Mutating a nanobody against an AcrR family regulator

The target is an AcrR family transcriptional regulator from Novosphingobium: MPSFHGDPEHPAAAAKLPEQDRSKASHERMIAATRQLIAHHGSDDFTLKDVALAGKVSVGSIYLRYPSKDRLIRTVLSLELDRIAAEEEQMIRNVLNKAFNLAEAVALYIEGYGHLLAANALILRTAMNRAEHDRELSDIGKAQAEHSVAAAMQIFLAFPEEIGGPRKRAKADVAFRLIFAALAREFGLGATRDSARWIDWAAFRKELALACLAYLQHAP

The starting binder, a nanobody numbered sequentially along its chain, is: DVQLVESGGGLVQPGGSLRLSCAASGRLFRKLPMGWFRQAPGKAREFVVAILPGGDTYDAVSLEGRFTISRDNAKNTVYLQINSLRPEDTAVYYCASFLLLGWSPDRIRIKGAYWGQGTLVTVSS

The predicted pose of the binder on its target:
């Protein structure tokens, strides 16, 4: 019975009255409504009344479970970060399954990670902004970032004979940092909306892959 | 996907040696860290040793180097050589394939592990 399995724990279902099932369904609607509002706004700029309306629940029922808007949002963002981490794990496994060499691994990783970030950009931006003054969320975000670094490094280090020189782990770390910085700018920092660009998104990803591969293969 | 099948467990005398095998399948075998964990009755599963795709190995310091991991890529097999066996080494030994998140002397942080069924090693006193 592994104690460090990465999948979410499924609580043991207790035989409960139908009232508890309806209460669980109401709770799930609160969570889903909050997620949708965050994803739509790219922020927490909405009210519990907005959540109640979208989730077809009462504001009172929200307060029975969550003493504040901040607590509800923290819970929802924590769940979303867990879901994103699970999707990242699956993306990493798909990259490793498909790639036959480092060049393919780098290209497939940039495509998969880029898609993951793009699909979740507004949720991630909201979580990052709130982590500035929410220690619990900040700790969760740091753990997720650590997982992302480790996952990317393991993709590149799956082809160690193709990485030049002796500092393979350091180079893998830097390659991830370059990829993340470039992709994060594209999806969350605003620079791409106001900046002139010579190449489109698809060409950018291709050139990024070539640059990272060249760095990884360089033998100092 | 990775499927893992352990073998080689059994009854051994203190001071003896034993070699466990883990047959792995799938293209991911050579691309992922592999390791051995063990679980004694009534205890949590604990880390024993790991090997990375590049061949670097890491073992739990508390096991005093008595446990050696090796990998044969041609046979898609990972081995655990256990030397100088002690009664406290009695446990179910599990082969695993995983994503490595971090490392410290007697603990390894992993995610997304695939586990074998386990093989029992009993060291009679």
């Amino acid at each position: 019975m592994p104690s460090f399995h990465g999948d979410p724990e499924h609580p043991a279902a207790a035989a409960k009255l139908p009232e508890q099932d309806r209460s669980k369904a109401s709770h799930e609607r609160m969570i889903a409504a909050t997620r949708q509002l965050i994803a739509h706004h790219g922020s927490d700029d909405f009210t519990l009344k907005d959540v109640a309306l979208a989730g077809k629940v009462s504001v009172g029922s929200i307060y029975l479970r969550y003493p504040s808007k901040d607590r509800l949002i923290r819970t929802v963002l924590s769940l979303e970060l867990d879901r994103i981490a699970a999707e990242e794990e699956q993306m990493i496994r798909n990259v490793l399954n498909k790639a036959f060499n480092l060049a393919e691994a780098v290209a497939l990783y940039i495509e998969g990670y880029g898609h993951l970030l793009a699909a979740n950009a507004l949720i991630l931006r909201t979580a990052m902004n709130r982590a500035e003054h929410d220690r619990e969320l900040s700790d969760i975000g740091k753990a997720q970032a650590e997982h992302s670094v480790a996952a990317a490094m393991q993709i590149f280090l799956a082809f160690p004979e193709e990485i030049g020189g002796p500092r393979k782990r350091a180079k893998a770390d830097v390659a991830f940092r370059l990829i993340f910085a470039a992709l994060a700018r594209e999806f969350g920092l605003g620079a791409t909306r106001d900046s002139a660009r010579w190449i489109d998104w698809a060409a950018f990803r291709k050139e990024l892959a070539l640059a990272c591969l060249a760095y990884l293969q360089h033998a100092p | 996907d990775v499927q893992l099948v352990e073998s080689g467990g059994g009854l051994v005398q203190p001071g003896g040696s034993l070699r466990l095998s883990c047959a792995a399948s799938g293209r991911l075998f050579r691309k992922l860290p592999m390791g051995w964990f063990r679980q004694a009755p009534g205890k949590a599963r604990e880390f024993v040793v790991a090997i990375l795709p590049g061949g670097d190995t890491y073992d739990a310091v508390s096991l005093e180097g008595r446990f050696t991991i090796s990998r044969d890529n041609a046979k898609n097999t990972v081995y655990l050589q256990i030397n100088s066996l002690r009664p406290e080494d009695t446990a179910v030994y599990y082969c695993a394939s995983f994503l490595l998140l971090g490392w410290s002397p007697d603990r390894i942080r992993i995610k997304g592990a695939y586990w074998g069924q386990g093989t029992l090693v009993t060291v009679s006193s």

All structures and binding effects here are computed predictions that no experiment has tested.

What does L32Q do in the binder's CDR1, where the leucine packs on target L96? Predicted affinity is lower, and the starting design remains the parent sequence. The model finds no reliable binding arrangement, perhaps because a polar amide suits this hydrophobic spot poorly.

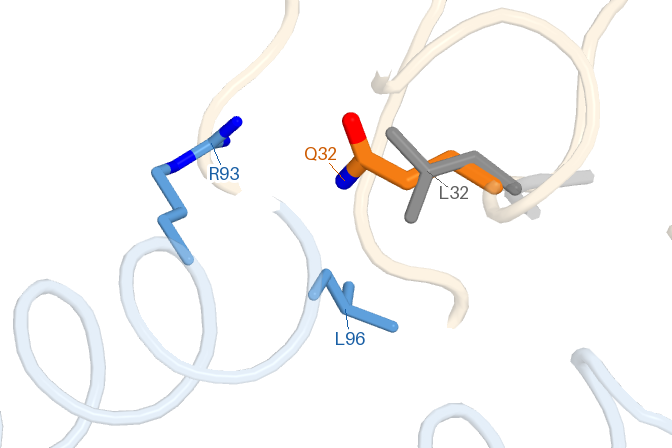
L32Q near target R93 and L96, with the old side chain gray, the new one orange and target residues blue. Throughout, dashed lines are the polar contacts of just the one model drawn; the text goes by what most predictions agree on, which may be fewer bonds.

Binder A113, in CDR3, only grazes target R93. What follows from A113D? Predicted affinity is much higher, and the mutation joins the parent sequence. The aspartate forms a salt bridge with R93, and this charge pairing probably drives the gain. The binder also shifts, bringing its K31 against target F159 and loosening its hold on target L96.

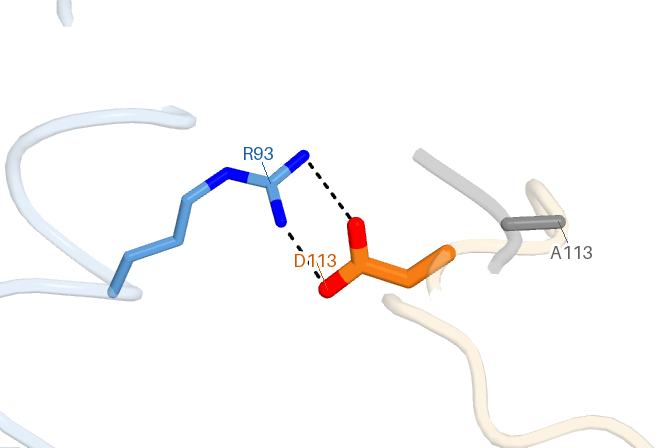
A113D beside target R93.

Does R107G matter, given that this CDR3 arginine only brushes target E146? Predicted affinity is much lower, so R107 stays. Glycine makes no lasting contact, and binder R109 loses its salt bridge to E146. The arginine may support the loop's shape, which a flexible glycine would loosen.

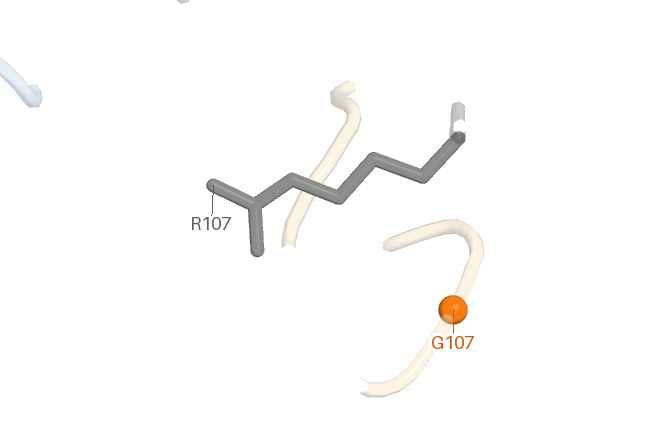
R107G, with the old binder laid onto the new pose.

In CDR3, L100 packs on target Q154 and hydrogen-bonds to it through the backbone. How does L100V fare? It is rejected, with much lower predicted affinity. Valine only skims target A150, A151 and Q154, and in the shifted complex binder W103 loses its packing on target M153, L157 and R169. The shorter, branched side chain may seat the loop differently.

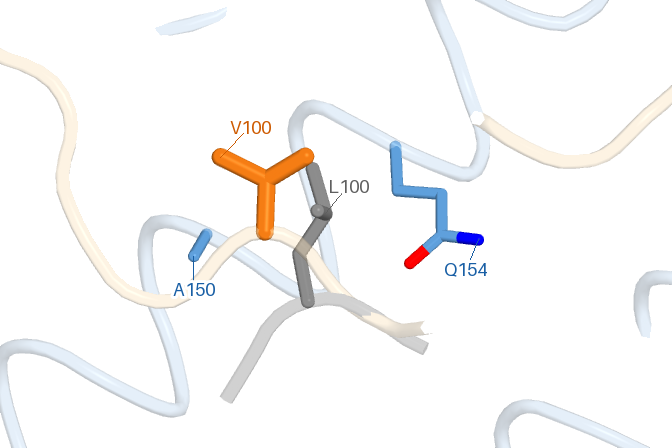
L100V with target A150 and Q154.

Binder L32 now lies at the edge of contact with target L96. What about L32Y? Predicted affinity is about the same, and leucine is retained. Tyrosine does pack on L96, so the position appears to accept a ring more readily than glutamine, without profiting from it.

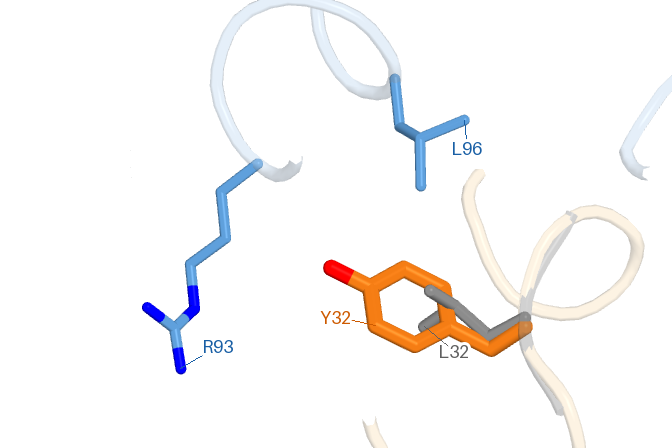
L32Y near target R93 and L96.

In CDR3, L99 packs on target E89, and R109 forms a salt bridge with target E146. What happens with L99F and R109S together? The step leaves predicted affinity essentially unchanged and is not adopted. Phenylalanine packs on target I92, R93 and Q154, while serine has no stable partner. Either the bridge is dispensable or new packing offsets its loss.

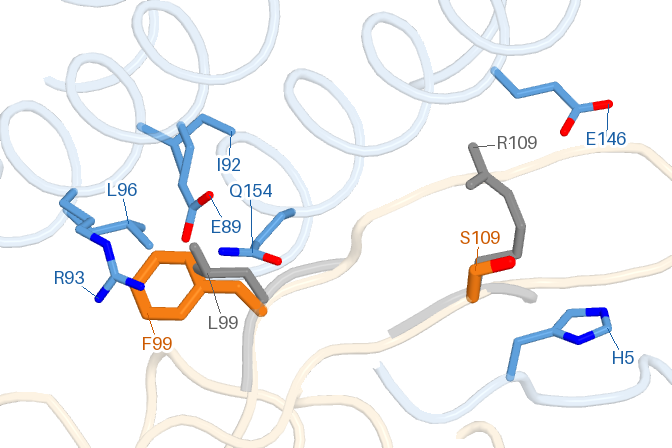
L99F and R109S with target residues including E89, I92, R93, E146 and Q154.

Binder K31, in CDR1, hydrogen-bonds to the backbone of target L96 and A99 and packs on L96, A158 and F159. Binder D56, in CDR2, pairs with target R169. What comes of K31R with D56E? Predicted affinity is higher, and both enter the parent sequence. As the binder repositions, R31 hydrogen-bonds to the backbone of A158, packs on A158 and F159, and forms a salt bridge with target E161. E56 keeps the bridge to R169. Arginine's longer reach is a plausible explanation, though neither mutation is tested alone.

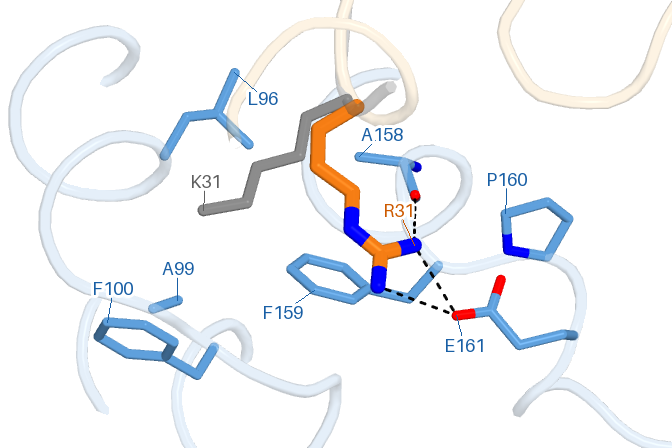
K31R with target residues including A158, F159 and E161.

How does the CDR3 pair L99F and L101H compare, when L99 only grazes target E89, I92, R93 and Q154, and L101 packs on target E89 and H147? Predicted affinity hardly moves, so both leucines remain. Phenylalanine again packs on I92, R93 and Q154, but histidine merely brushes target H147 and A150. A gain at one position may cancel a loss at the other.

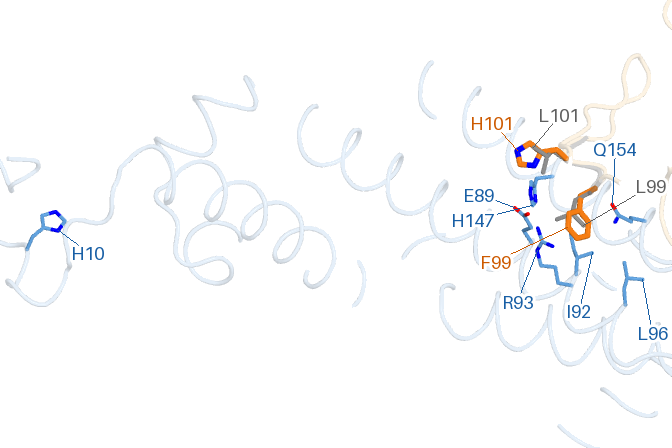
L99F and L101H with target residues including I92, R93, H147 and Q154.

In CDR3, I110 lightly touches target D7, while D113 holds the salt bridge to target R93. What do I110N and D113N do together? Predicted affinity is much lower, and the pair is discarded. Neither asparagine keeps a contact, and the binder shifts, with its D1 pairing with R93 instead. Losing the charge at 113 is the likely cause, though I110N may contribute.

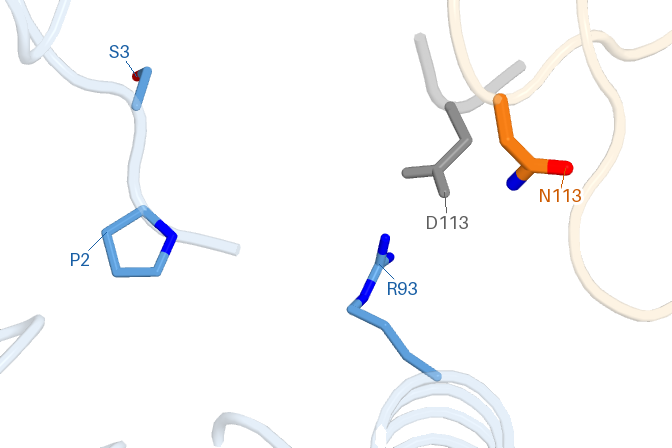
D113N with target P2, S3 and R93.

Binder L100 still packs on and hydrogen-bonds to target Q154, and nearby G102 skims target E146 and A150. What is the effect of L100Y with G102M? This step has lower predicted affinity and is set aside. Tyrosine packs on target H147 and A150, and methionine on A150, but the hold of position 100 on Q154 is gone. Binder L101 also leaves H147, and binder W103 leaves target A150 and M153. The added bulk seems to displace existing contacts.

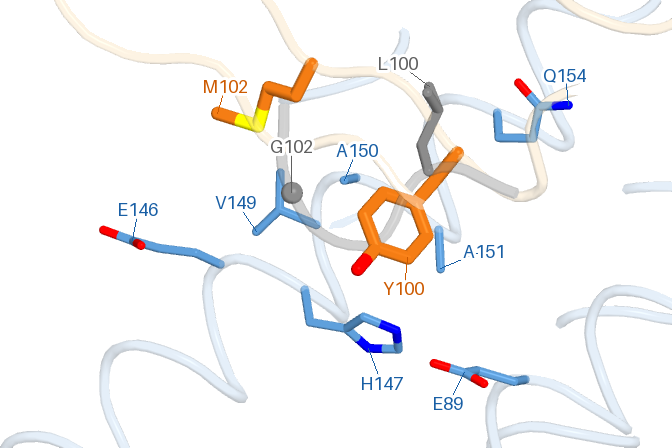
L100Y and G102M with target residues including H147, A150 and Q154.

K111 in CDR3 packs on target D7 and forms a salt bridge with target E89, while sitting near the like charge of target R93. Which way does K111N go? Predicted affinity is much lower, so lysine stays. Asparagine makes no persistent contact, and the binder moves. The attraction to E89 apparently outweighs any repulsion from R93.

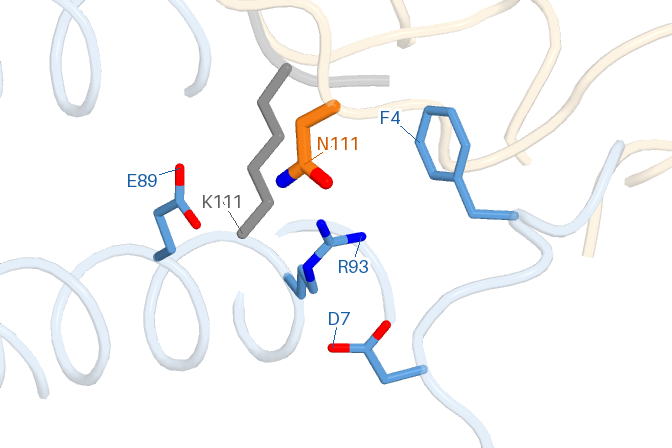
K111N with target F4, D7, E89 and R93.

What if E56Q neutralizes the CDR2 glutamate that pairs with target R169? Predicted affinity is about level, and E56 is kept. Glutamine only grazes R169, suggesting that this bridge contributes little. That hints at R31 as the source of the earlier gain from K31R with D56E.

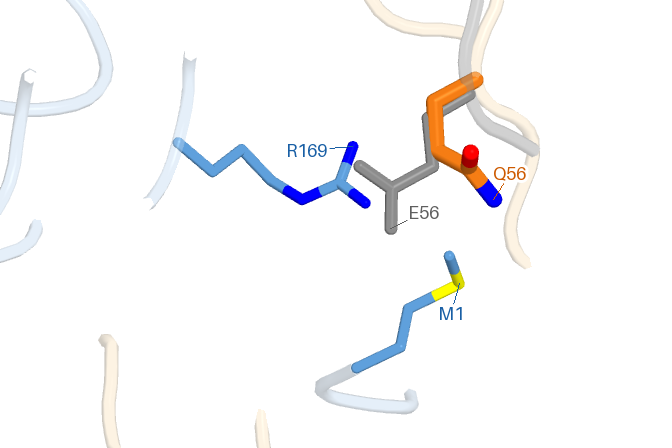
E56Q with target M1 and R169.

G112, in CDR3, has no regular contact with the target. Does G112R make a difference? Predicted affinity shows no real change, and the parent sequence stands. Arginine finds no partner either, so its side chain probably stays clear of the interface.

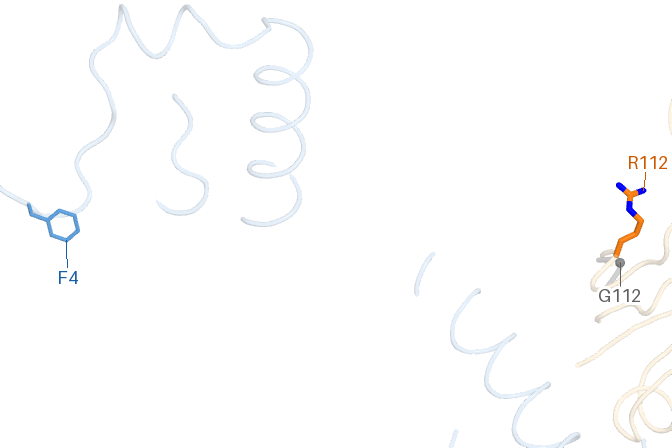
G112R near target F4.

In CDR1, L28 packs on target N97, and in CDR3, D113 pairs with target R93. How do L28W and D113I fare? Much lower predicted affinity rules the pair out, and no dependable complex is modelled. Isoleucine cannot form the salt bridge, which fits the other results at 113, but the bulky tryptophan could share the blame.

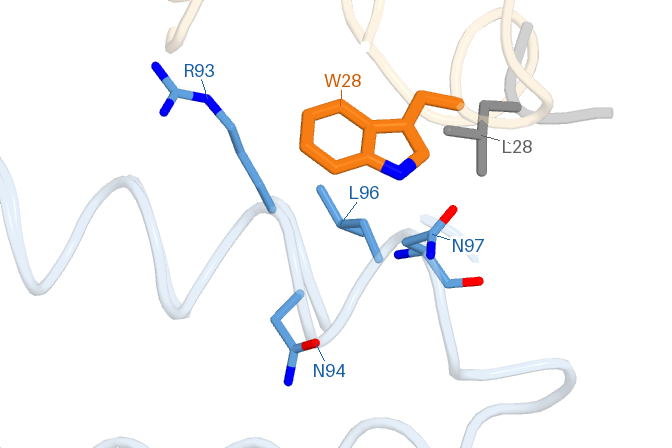
L28W with target R93, N94, L96 and N97.

What does F98L do at the start of CDR3, where phenylalanine makes no consistent target contact? Predicted affinity is higher, and the mutation is carried into the parent sequence. The backbone of L98 hydrogen-bonds to target Q154, and binder P33 packs on that same glutamine. Since the new bond uses the backbone, the smaller side chain probably helps indirectly, by letting the loop settle.

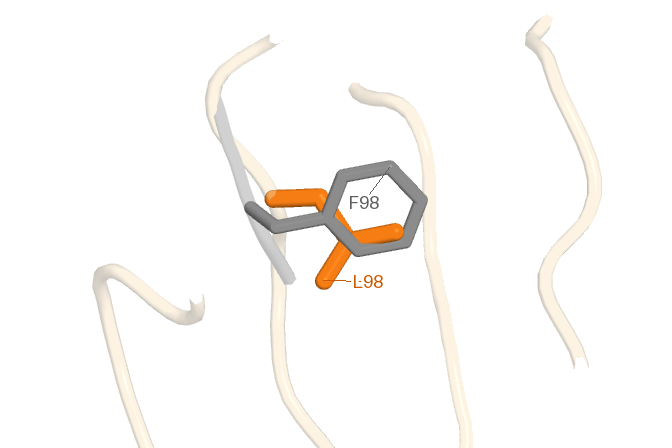
F98L in the binder.

Binder L32 only brushes target L96, as binder G102 does target E146 and A150. What results from L32Y with G102I? Predicted affinity is lower, and neither is kept. Tyrosine packs on L96 and isoleucine on A150, but binder L100 and L101 lose their packing on target Q154 and H147. L32Y alone was neutral in an earlier parent sequence, so crowding at 102 is the likelier cause.

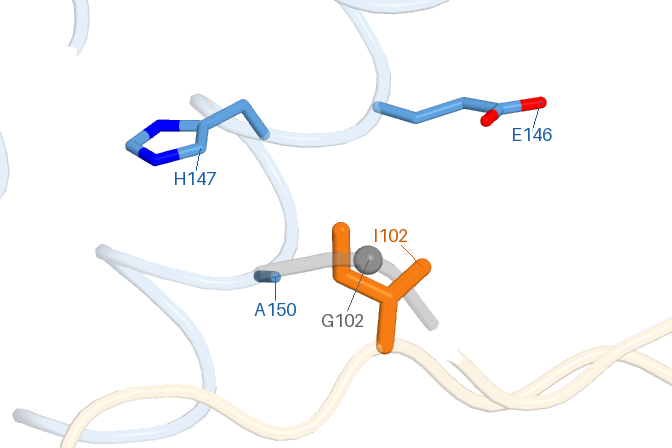
G102I with target E146, H147 and A150.

S104, in CDR3, has no lasting contact with the target. What does S104T bring? Predicted affinity stays much the same, so serine remains. Threonine packs on target E146, but this small addition seems to count for little.

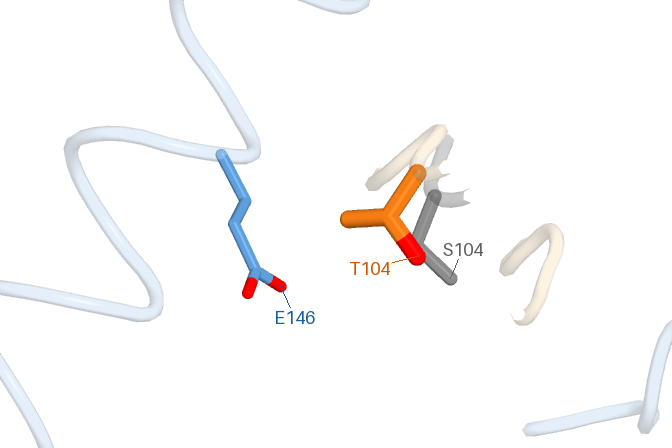
S104T beside target E146.

The best design carries K31R, D56E, F98L and A113D, and has a confidently modelled interface and much higher predicted affinity than the start: DVQLVESGGGLVQPGGSLRLSCAASGRLFRRLPMGWFRQAPGKAREFVVAILPGGETYDAVSLEGRFTISRDNAKNTVYLQINSLRPEDTAVYYCASLLLLGWSPDRIRIKGDYWGQGTLVTVSS

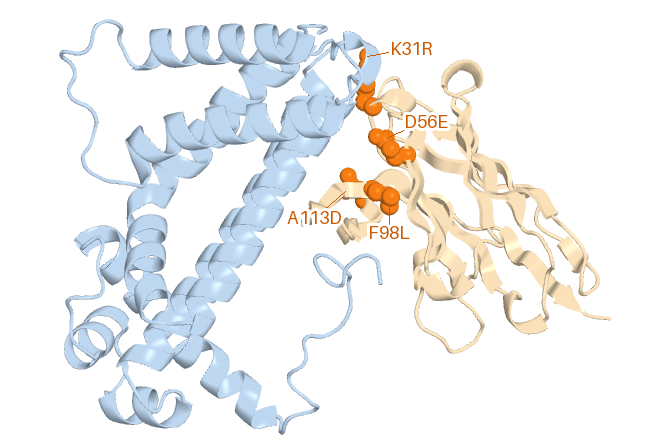
The whole final complex, with the target pale blue, the binder pale orange and side chains that differ from the start as orange spheres.

The predictions favor a binder that meets target E89 and R93 with opposite charges, lysine at 111 and aspartate at 113. Along the target helix from H147 to L157, they favor leucines at binder positions 98, 100 and 101, with the backbone of 98 and 100 bonding to Q154, and binder W103 packed on target A150, M153, L157 and R169. In CDR1, arginine appears to suit position 31, reaching target A158, F159 and E161, while binder R27 bonds to the backbone of target N97 and A99.

The same predictions argue against removing the charge at binder 111 or 113, or placing glutamine at 32, valine at 100 or glycine at 107. Added bulk at 100 and 102 also looks unfavorable, though it appears only in paired mutations. The changes tried alone at 56, 104 and 112 make little predicted difference, and extra packing seems worth little when it displaces the CDR3 contacts already in place.